Student: The target is a DinB family protein from a Chloroflexota bacterium: MTNEPDRIIVQNRIDFVTGAVRRYVDDVDAVARLGVRAGELLEGRRAAALHAEPAEGEWSASRTLGHMIAYLRALQDQVTRMAWMTDPVLPVVDDEAEAERNAWTSQEPEQLLASLTGEVEAIEELLKYLPDSSWGRAGLHPMMGRRSIIQQVRGAVGHLDGHLDQVESALAAQGR

The starting nanobody is: EVQLVESGGGLVQAGGSLRLSCVASGITVSPAFIAWYRQPPGNERDWVATIFVEDTNYADSVKGRFTVSRDNAKNTLYLQMNSLEPEDTATYYCWDYWKNIWGQGTLVTVSS

Modelled complex:
């Protein structure tokens, strides 16, 4: 039978627990696209363009990217807790502390991109192998109340796409 | 400069409605994590509502009466307050979680 390569491809779309077609492939793909979009925005950009604040106190592209990295790290912890614990309290990012610790605005574009894509890949890997039944597992978000993995992943995609719009605008203000 | 500016407060009779605005500058509201708080006279600030992307959450005391919304084109958040009660009397603030920035507040007084 000539379908063995097709069976392998279809198997990557099959939920390991139920044996059915996976329900959340599009959500995993949406996460992966964040890394691709970030790479496109940063291609050929100089550090000075990334670090320039559009106005005093407004986040530069690099500060915004740093926030995204910290957010993805917290998301990985949140998803892991929800997958393995019953109704965990979800950790949230202390954005000022992370900025101080990581010095985002002192990093080279390649460093920031590598960190961001690494976090995207880590989340993608985690989500790719979650059974469909796990996506409904929930935890307590301090500000949003009870949140499922589905809600946190979809919220993260919308949130981080919005920040990539913010990065794009900040870079456009700096010229090429 | 980065700031949040609330407006729309005032005096209203019990059972009435008001819409508060929170206009942001230096903060893009679409990806922002914004909450409404209120401080009744002589009391601590109480959480009222939160908006994050497409999702909202409300304090039990305001559910069904208050609605948060966002207008990304105007970089503005709204708090629609219906069926107001005297206990809703407070200074209302919007707060950006990521930048830890508060507005100056707008006073709402609900009379009997």
């Amino acid at each position: 039978m000539t379908n063995e390569p097709d069976r392998i491809i279809v198997q990557n779309r099959i939920d390991f627990v139920t044996g059915a077609v996976r329900r959340y492939v599009d959500d995993v793909d949406a996460v992966a696209r964040l890394g691709v979009r970030a790479g496109e925005l940063l291609e050929g950009r100089r550090a000075a363009a990334l670090h320039a604040e559009p106005a005093e106190g407004e986040w530069s592209a690099s500060r915004t990217l740093g926030h995204m990295i910290a957010y993805l790290r917290a998301l990985q912890d949140q998803v892991t807790r929800m997958a393995w614990m019953t109704d965990p309290v979800l950790p949230v990012v202390d954005d000022e502390a992370e900025a101080e610790r990581n010095a985002w605005t002192s990093q080279e574009p390649e460093q920031l991109l590598a960190s961001l894509t690494g976090e995207v890949e880590a989340i993608e890997e985690l989500l790719k192998y979650l059974p469909d039944s796990s996506w409904g597992r929930a935890g307590l978000h301090p500000m949003m109340g009870r949140r499922s993995i589905i809600q946190q992943v979809r919220g993260a995609v919308g949130h981080l796409d919005g920040h990539l719009d913010q990065v794009e605008s900040a870079l456009a203000a700096q010229g090429r | 400069e980065v700031q949040l500016v609330e407006s729309g407060g005032g005096l209203v009779q019990a059972g009435g409605s008001l819409r508060l605005s929170c206009v942001a500058s230096g903060i893009t509201v679409s990806p922002a994590f914004i909450a409404w708080y209120r401080q009744p006279p002589g009391n601590e600030r109480d959480w009222v509502a939160t908006i994050f992307v497409e999702d909202t959450n409300y304090a039990d005391s305001v559910k069904g009466r208050f609605t948060v919304s966002r207008d990304n084109a105007k970089n503005t958040l709204y708090l629609q307050m219906n069926s107001l009660e005297p206990e809703d009397t407070a200074t209302y603030y919007c707060w950006d979680y990521w930048k830890n920035i508060w507005g100056q507040g707008t006073l709402v007084t609900v009379s009997s």

How does it sit?

Tutor: The structures, and the effect of every swap, come from computation rather than measurement. Numbering is sequential along each chain, not by antibody convention.

In the binder's CDR1, Pro31 lies against target helix residues His159, Gly162 and His163, while Phe33 covers the target's His141, Met143 and Met144. In CDR2, Phe52 meets target Tyr71, Met144 and His159, and Asp55 pairs with target Arg147. CDR3 sets Trp98 against target His67, Tyr71, Val93 and His159. This is our first template, meaning the best design so far, against which each variant is judged.

Student: What does Asp55→Thr do in the binder?

Tutor: Predicted binding is far weaker. Aspartate forms a salt bridge with target Arg147, which neutral threonine cannot do. That loss is the likely cause, though the variant has no reliable placement to inspect.

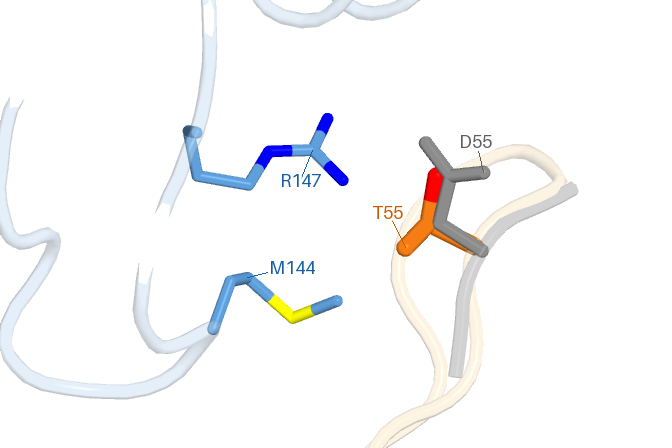
Asp55→Thr is laid onto the template's pose near target Met144 and Arg147, with the old side chain gray, the new orange and target residues blue. Each close-up shows one of several predicted models, with close polar atoms joined by dashes; the text counts only contacts that most of the models share.

Student: And Phe52→Ile with Asp55→Ser?

Tutor: Predicted affinity falls sharply, and the binder's position becomes uncertain. Isoleucine removes the ring lying against target Tyr71, Met144 and His159, while serine removes the charge facing Arg147. Either could be responsible.

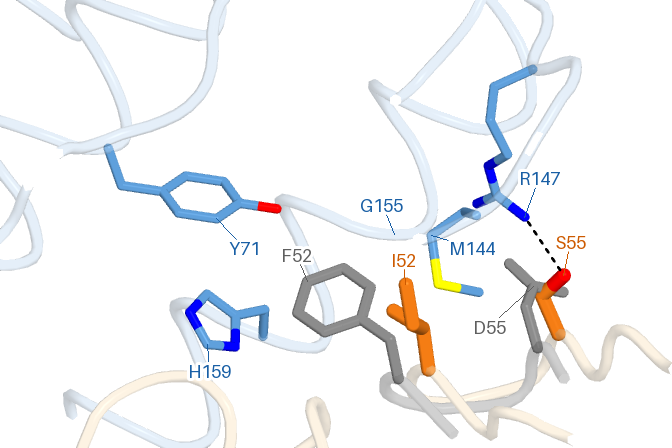
Phe52→Ile and Asp55→Ser appear with target Tyr71, Met144, Arg147 and His159.

Student: What about Pro31→Leu?

Tutor: It is predicted to be helpful. Proline's backbone hydrogen bond to target His159 goes, but leucine keeps contact with Gly162 and His163 and reaches Gln166. Glycine leaves room on a helix surface, which the longer nonpolar side chain may fill better. Elsewhere, binder Trp98 gains target Asp95, while binder Val53 slips off Gly158 and His159. Leu31 enters the template.

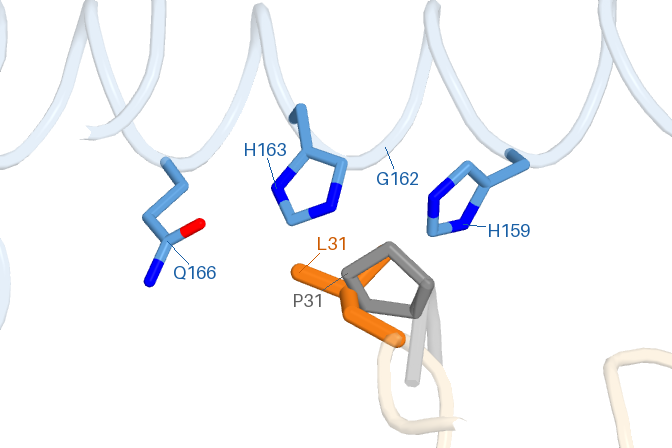
Pro31→Leu is shown beside target His159, Gly162, His163 and Gln166.

Student: How about Leu31→Thr with Ala32→Ser?

Tutor: Computed binding goes down. Threonine keeps only target Gly162 of leucine's partners, perhaps because it is shorter, although binder Val53 regains target His159. Position 32 makes no lasting contact either way, so I suspect Thr31.

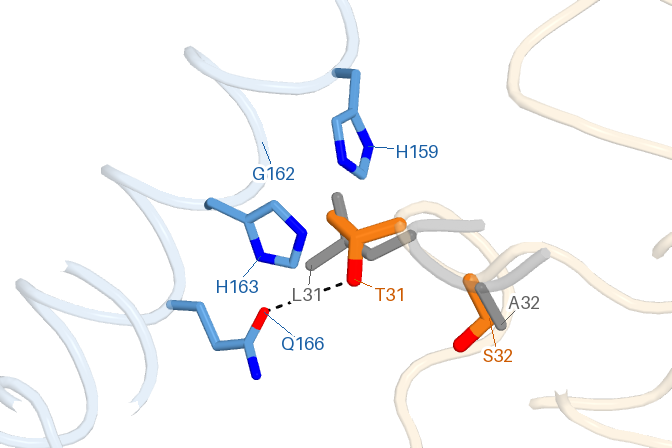
Leu31→Thr and Ala32→Ser appear with target Gly162, His163 and Gln166.

Student: Leu31→Tyr together with Phe52→Val?

Tutor: That variant is predicted to bind much worse, with no trustworthy arrangement on the target. Tyrosine may crowd the helix where leucine fits, and valine may leave a gap by target Tyr71 and His159.

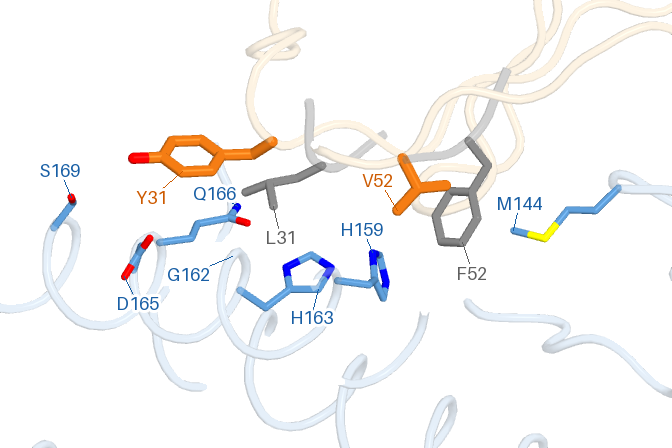
Leu31→Tyr and Phe52→Val are drawn with target Met144, His159, Gly162 and Gln166.

Student: What happens with Phe52→Trp and Trp98→Thr?

Tutor: The pair is predicted to be very harmful. In the template, Trp98 spans target Trp59, His67, Tyr71, Val93 and Asp95, a surface threonine could hardly cover. A larger ring at 52 might also clash, but the variant's contacts are too uncertain to tell.

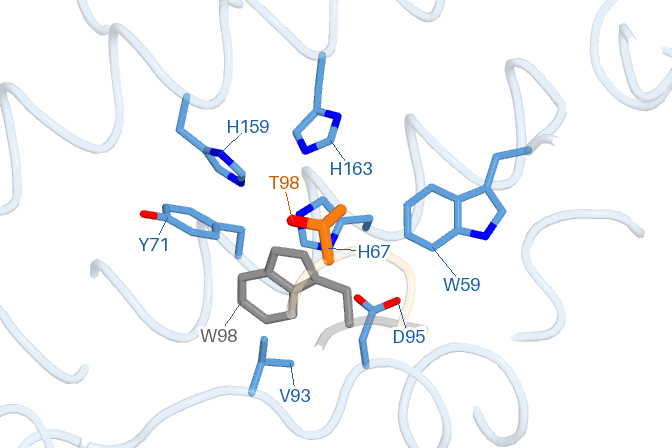
Trp98→Thr is shown among target Trp59, His67, Tyr71, Val93 and Asp95.

Student: And Thr50→Gln in CDR2 with Asn100→Asp in CDR3?

Tutor: Computed binding drops steeply, leaving no dependable pose. Thr50 rests against target Met144, where a longer polar side chain may not fit. Asn100 only grazes target Glu96, but aspartate could bring like charges together.

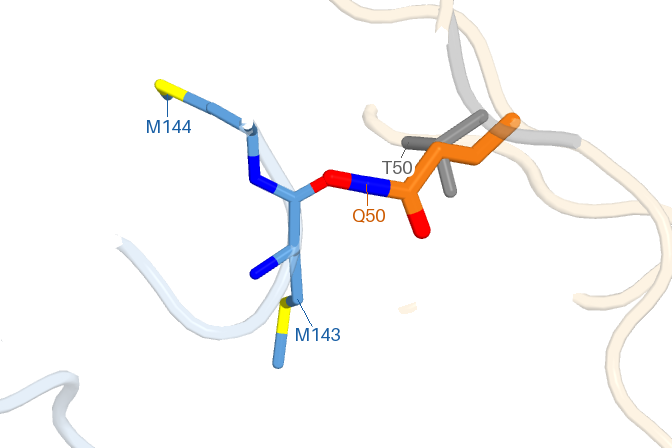
Thr50→Gln appears beside target Met143 and Met144.

Student: What does Phe33→Asp do alone?

Tutor: Predicted affinity falls a long way, and no convincing complex emerges. Phenylalanine covers target His141, Met143 and Met144. A small charged group probably loses that largely nonpolar packing and is costly to bury.

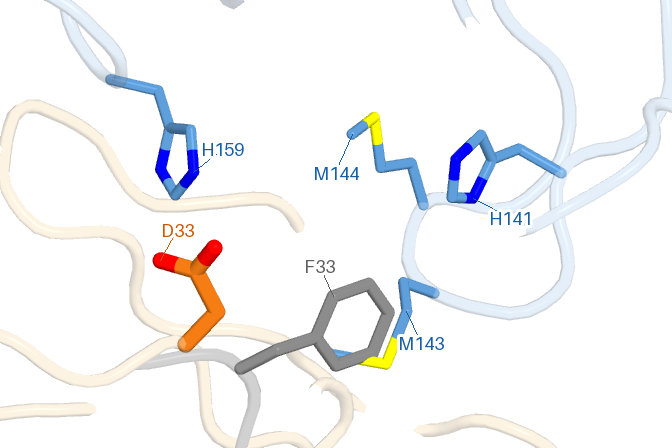
Phe33→Asp is drawn with target His141, Met143 and Met144.

Student: How about Phe33→Tyr with Asp55→Glu?

Tutor: Predicted binding is weaker. Tyrosine keeps the ring's partners and adds a hydrogen bond to target His141, while glutamate preserves the salt bridge to Arg147. The contacts do not explain the decline.

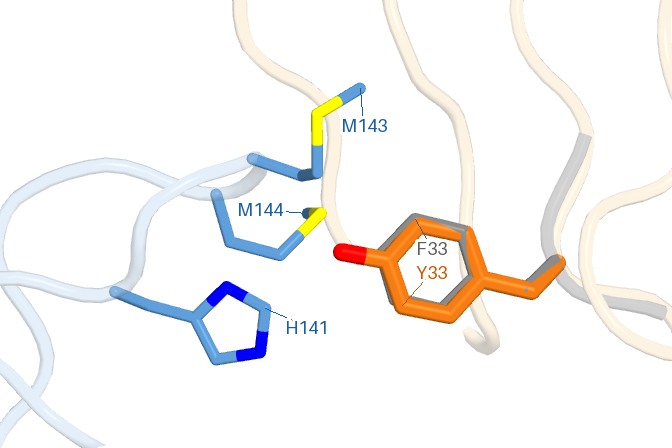
Phe33→Tyr is shown beside target His141, Met143 and Met144.

Student: Leu31→Ser with Thr56→Leu?

Tutor: This one is predicted to bind far worse and cannot be placed reliably. Serine lacks leucine's nonpolar reach along the target helix. CDR2's Thr56 only brushes target Met144, though a bulkier residue there could also contribute.

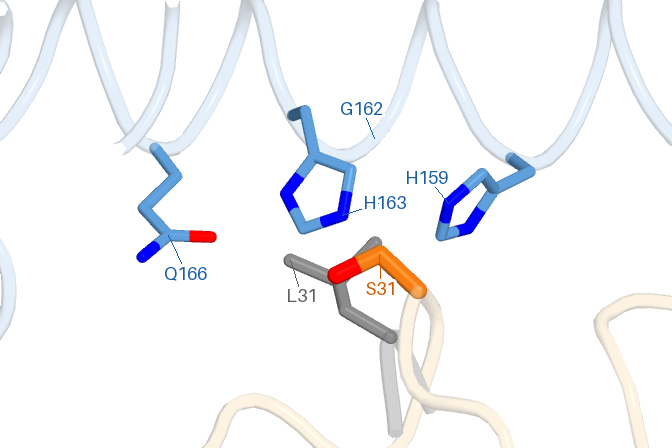
Leu31→Ser appears with target Gly162, His163 and Gln166.

Student: What about Gly26→Arg with Asn100→Tyr?

Tutor: Together they are predicted to be harmful. Both positions go from glancing to real contact: Arg26 in CDR1 forms a salt bridge with target Glu58, and Tyr100 lies against target Glu96. These gains leave the result unexplained, though losing glycine's flexibility might strain the loop.

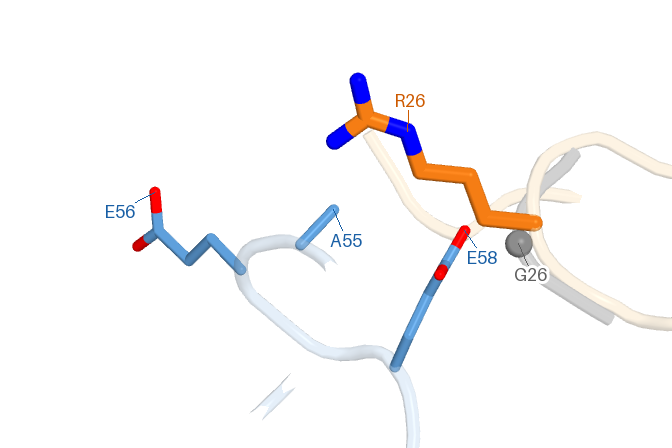
Gly26→Arg is drawn near target Ala55, Glu56 and Glu58.

Student: And Val53→Trp with Lys99→Thr?

Tutor: Predicted affinity rises. Valine in CDR2 hardly reaches the target helix, whereas tryptophan lies over Gly155 and Gly158, whose exposed backbone plausibly suits a flat ring. Threonine in CDR3 keeps lysine's contact with target Trp59, and binder Asn100 settles against Glu96. Neither swap can take sole credit, and both join Leu31 in the template.

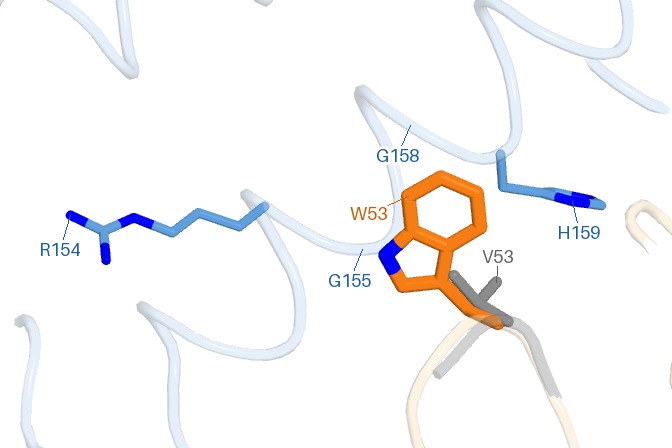
Val53→Trp is shown with target Arg154, Gly155, Gly158 and His159.

Student: What do Thr28→Gln and Tyr97→Gln do?

Tutor: Computed binding goes up. Position 28 in CDR1, previously without a steady partner, just skims target Gln166. Gln97 in CDR3 keeps the hydrogen bond to target Val93's backbone but gives up tyrosine's packing against Val93 and Met143. That methionine now meets binder Trp47, and its backbone hydrogen-bonds to binder Thr50, while Asn100 loses its packing on target Glu96. Removing the ring may let the binder settle differently, but the swaps are not separated. The template takes both.

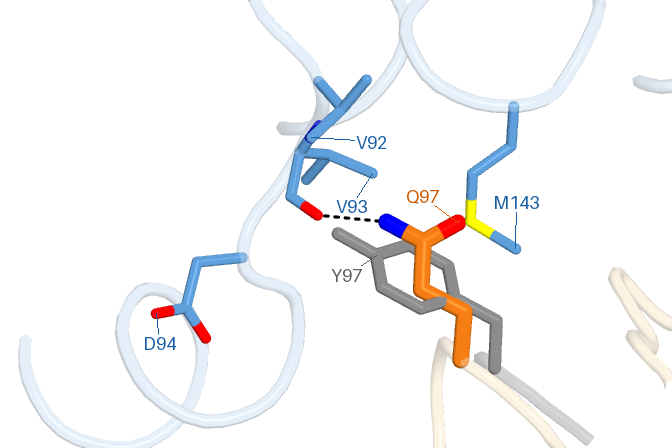
Tyr97→Gln appears with target Val92, Val93, Asp94 and Met143.

Student: How about Val29→Lys with Leu31→Asn?

Tutor: Predicted binding is much weaker, with no credible pose. Asparagine puts a polar amide where leucine lines the target helix. Val29 has no stable target contact, but lysine there could disturb CDR1's shape.

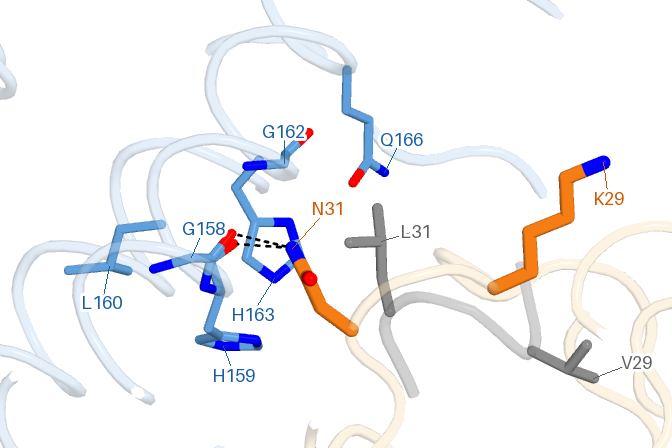
Val29→Lys and Leu31→Asn are drawn with target His159, Gly162, His163 and Gln166.

Student: And Leu31→Asn with Thr99→Lys?

Tutor: Predicted affinity falls heavily. Asn31 hydrogen-bonds to target His159 and keeps Gly162, but loses His163 and Gln166. Lys99 rests on target Trp59, which threonine only grazes in this template, and binder Phe52 trades target Tyr71 for Met144. The new hydrogen bonds may be poor compensation for leucine's packing, though lysine could share the blame.

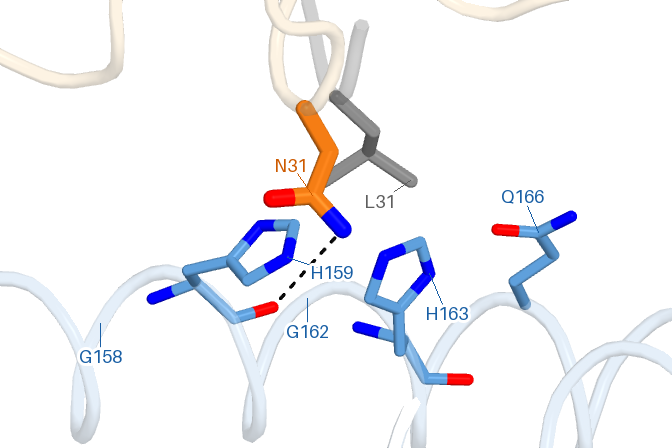
Leu31→Asn is shown beside target His159, Gly162, His163 and Gln166.

Student: Which design comes out best?

Tutor: The template carrying Thr28→Gln, Pro31→Leu, Val53→Trp, Tyr97→Gln and Lys99→Thr. It is predicted to bind far better than the start, with moderate confidence in the modelled interface. Its sequence is: EVQLVESGGGLVQAGGSLRLSCVASGIQVSLAFIAWYRQPPGNERDWVATIFWEDTNYADSVKGRFTVSRDNAKNTLYLQMNSLEPEDTATYYCWDQWTNIWGQGTLVTVSS

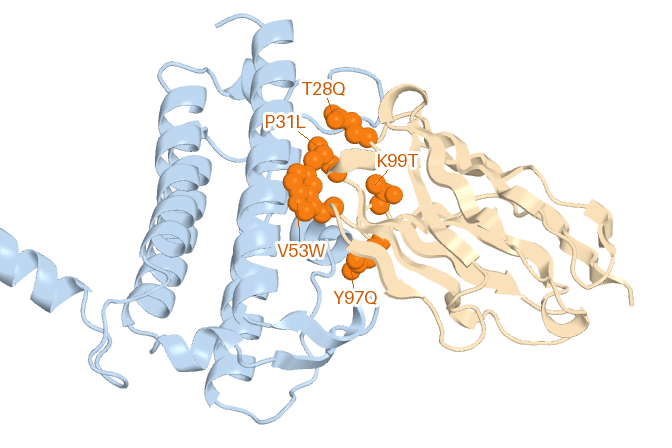
The whole final complex shows the target pale blue, the binder pale orange and side chains changed from the start as orange spheres.

Student: So what does this target want from a binder?

Tutor: The predictions favor leucine at 31 along the target helix, phenylalanine at 33 over Met143 and Met144, and aspartate at 55 facing Arg147. Each has support from a single swap.

On the less direct evidence of paired swaps, they favor Phe52 and Trp98 against the target's aromatic residues, Trp53 over the helix near Gly158, compact threonines at 50 and 99, and Gln97 hydrogen-bonding to target Val93's backbone.

They argue against small or polar residues at 31, a charge on the methionine patch, neutralizing position 55, and shrinking the rings at 52 or 98. An added hydrogen bond or salt bridge is no guarantee of stronger predicted binding.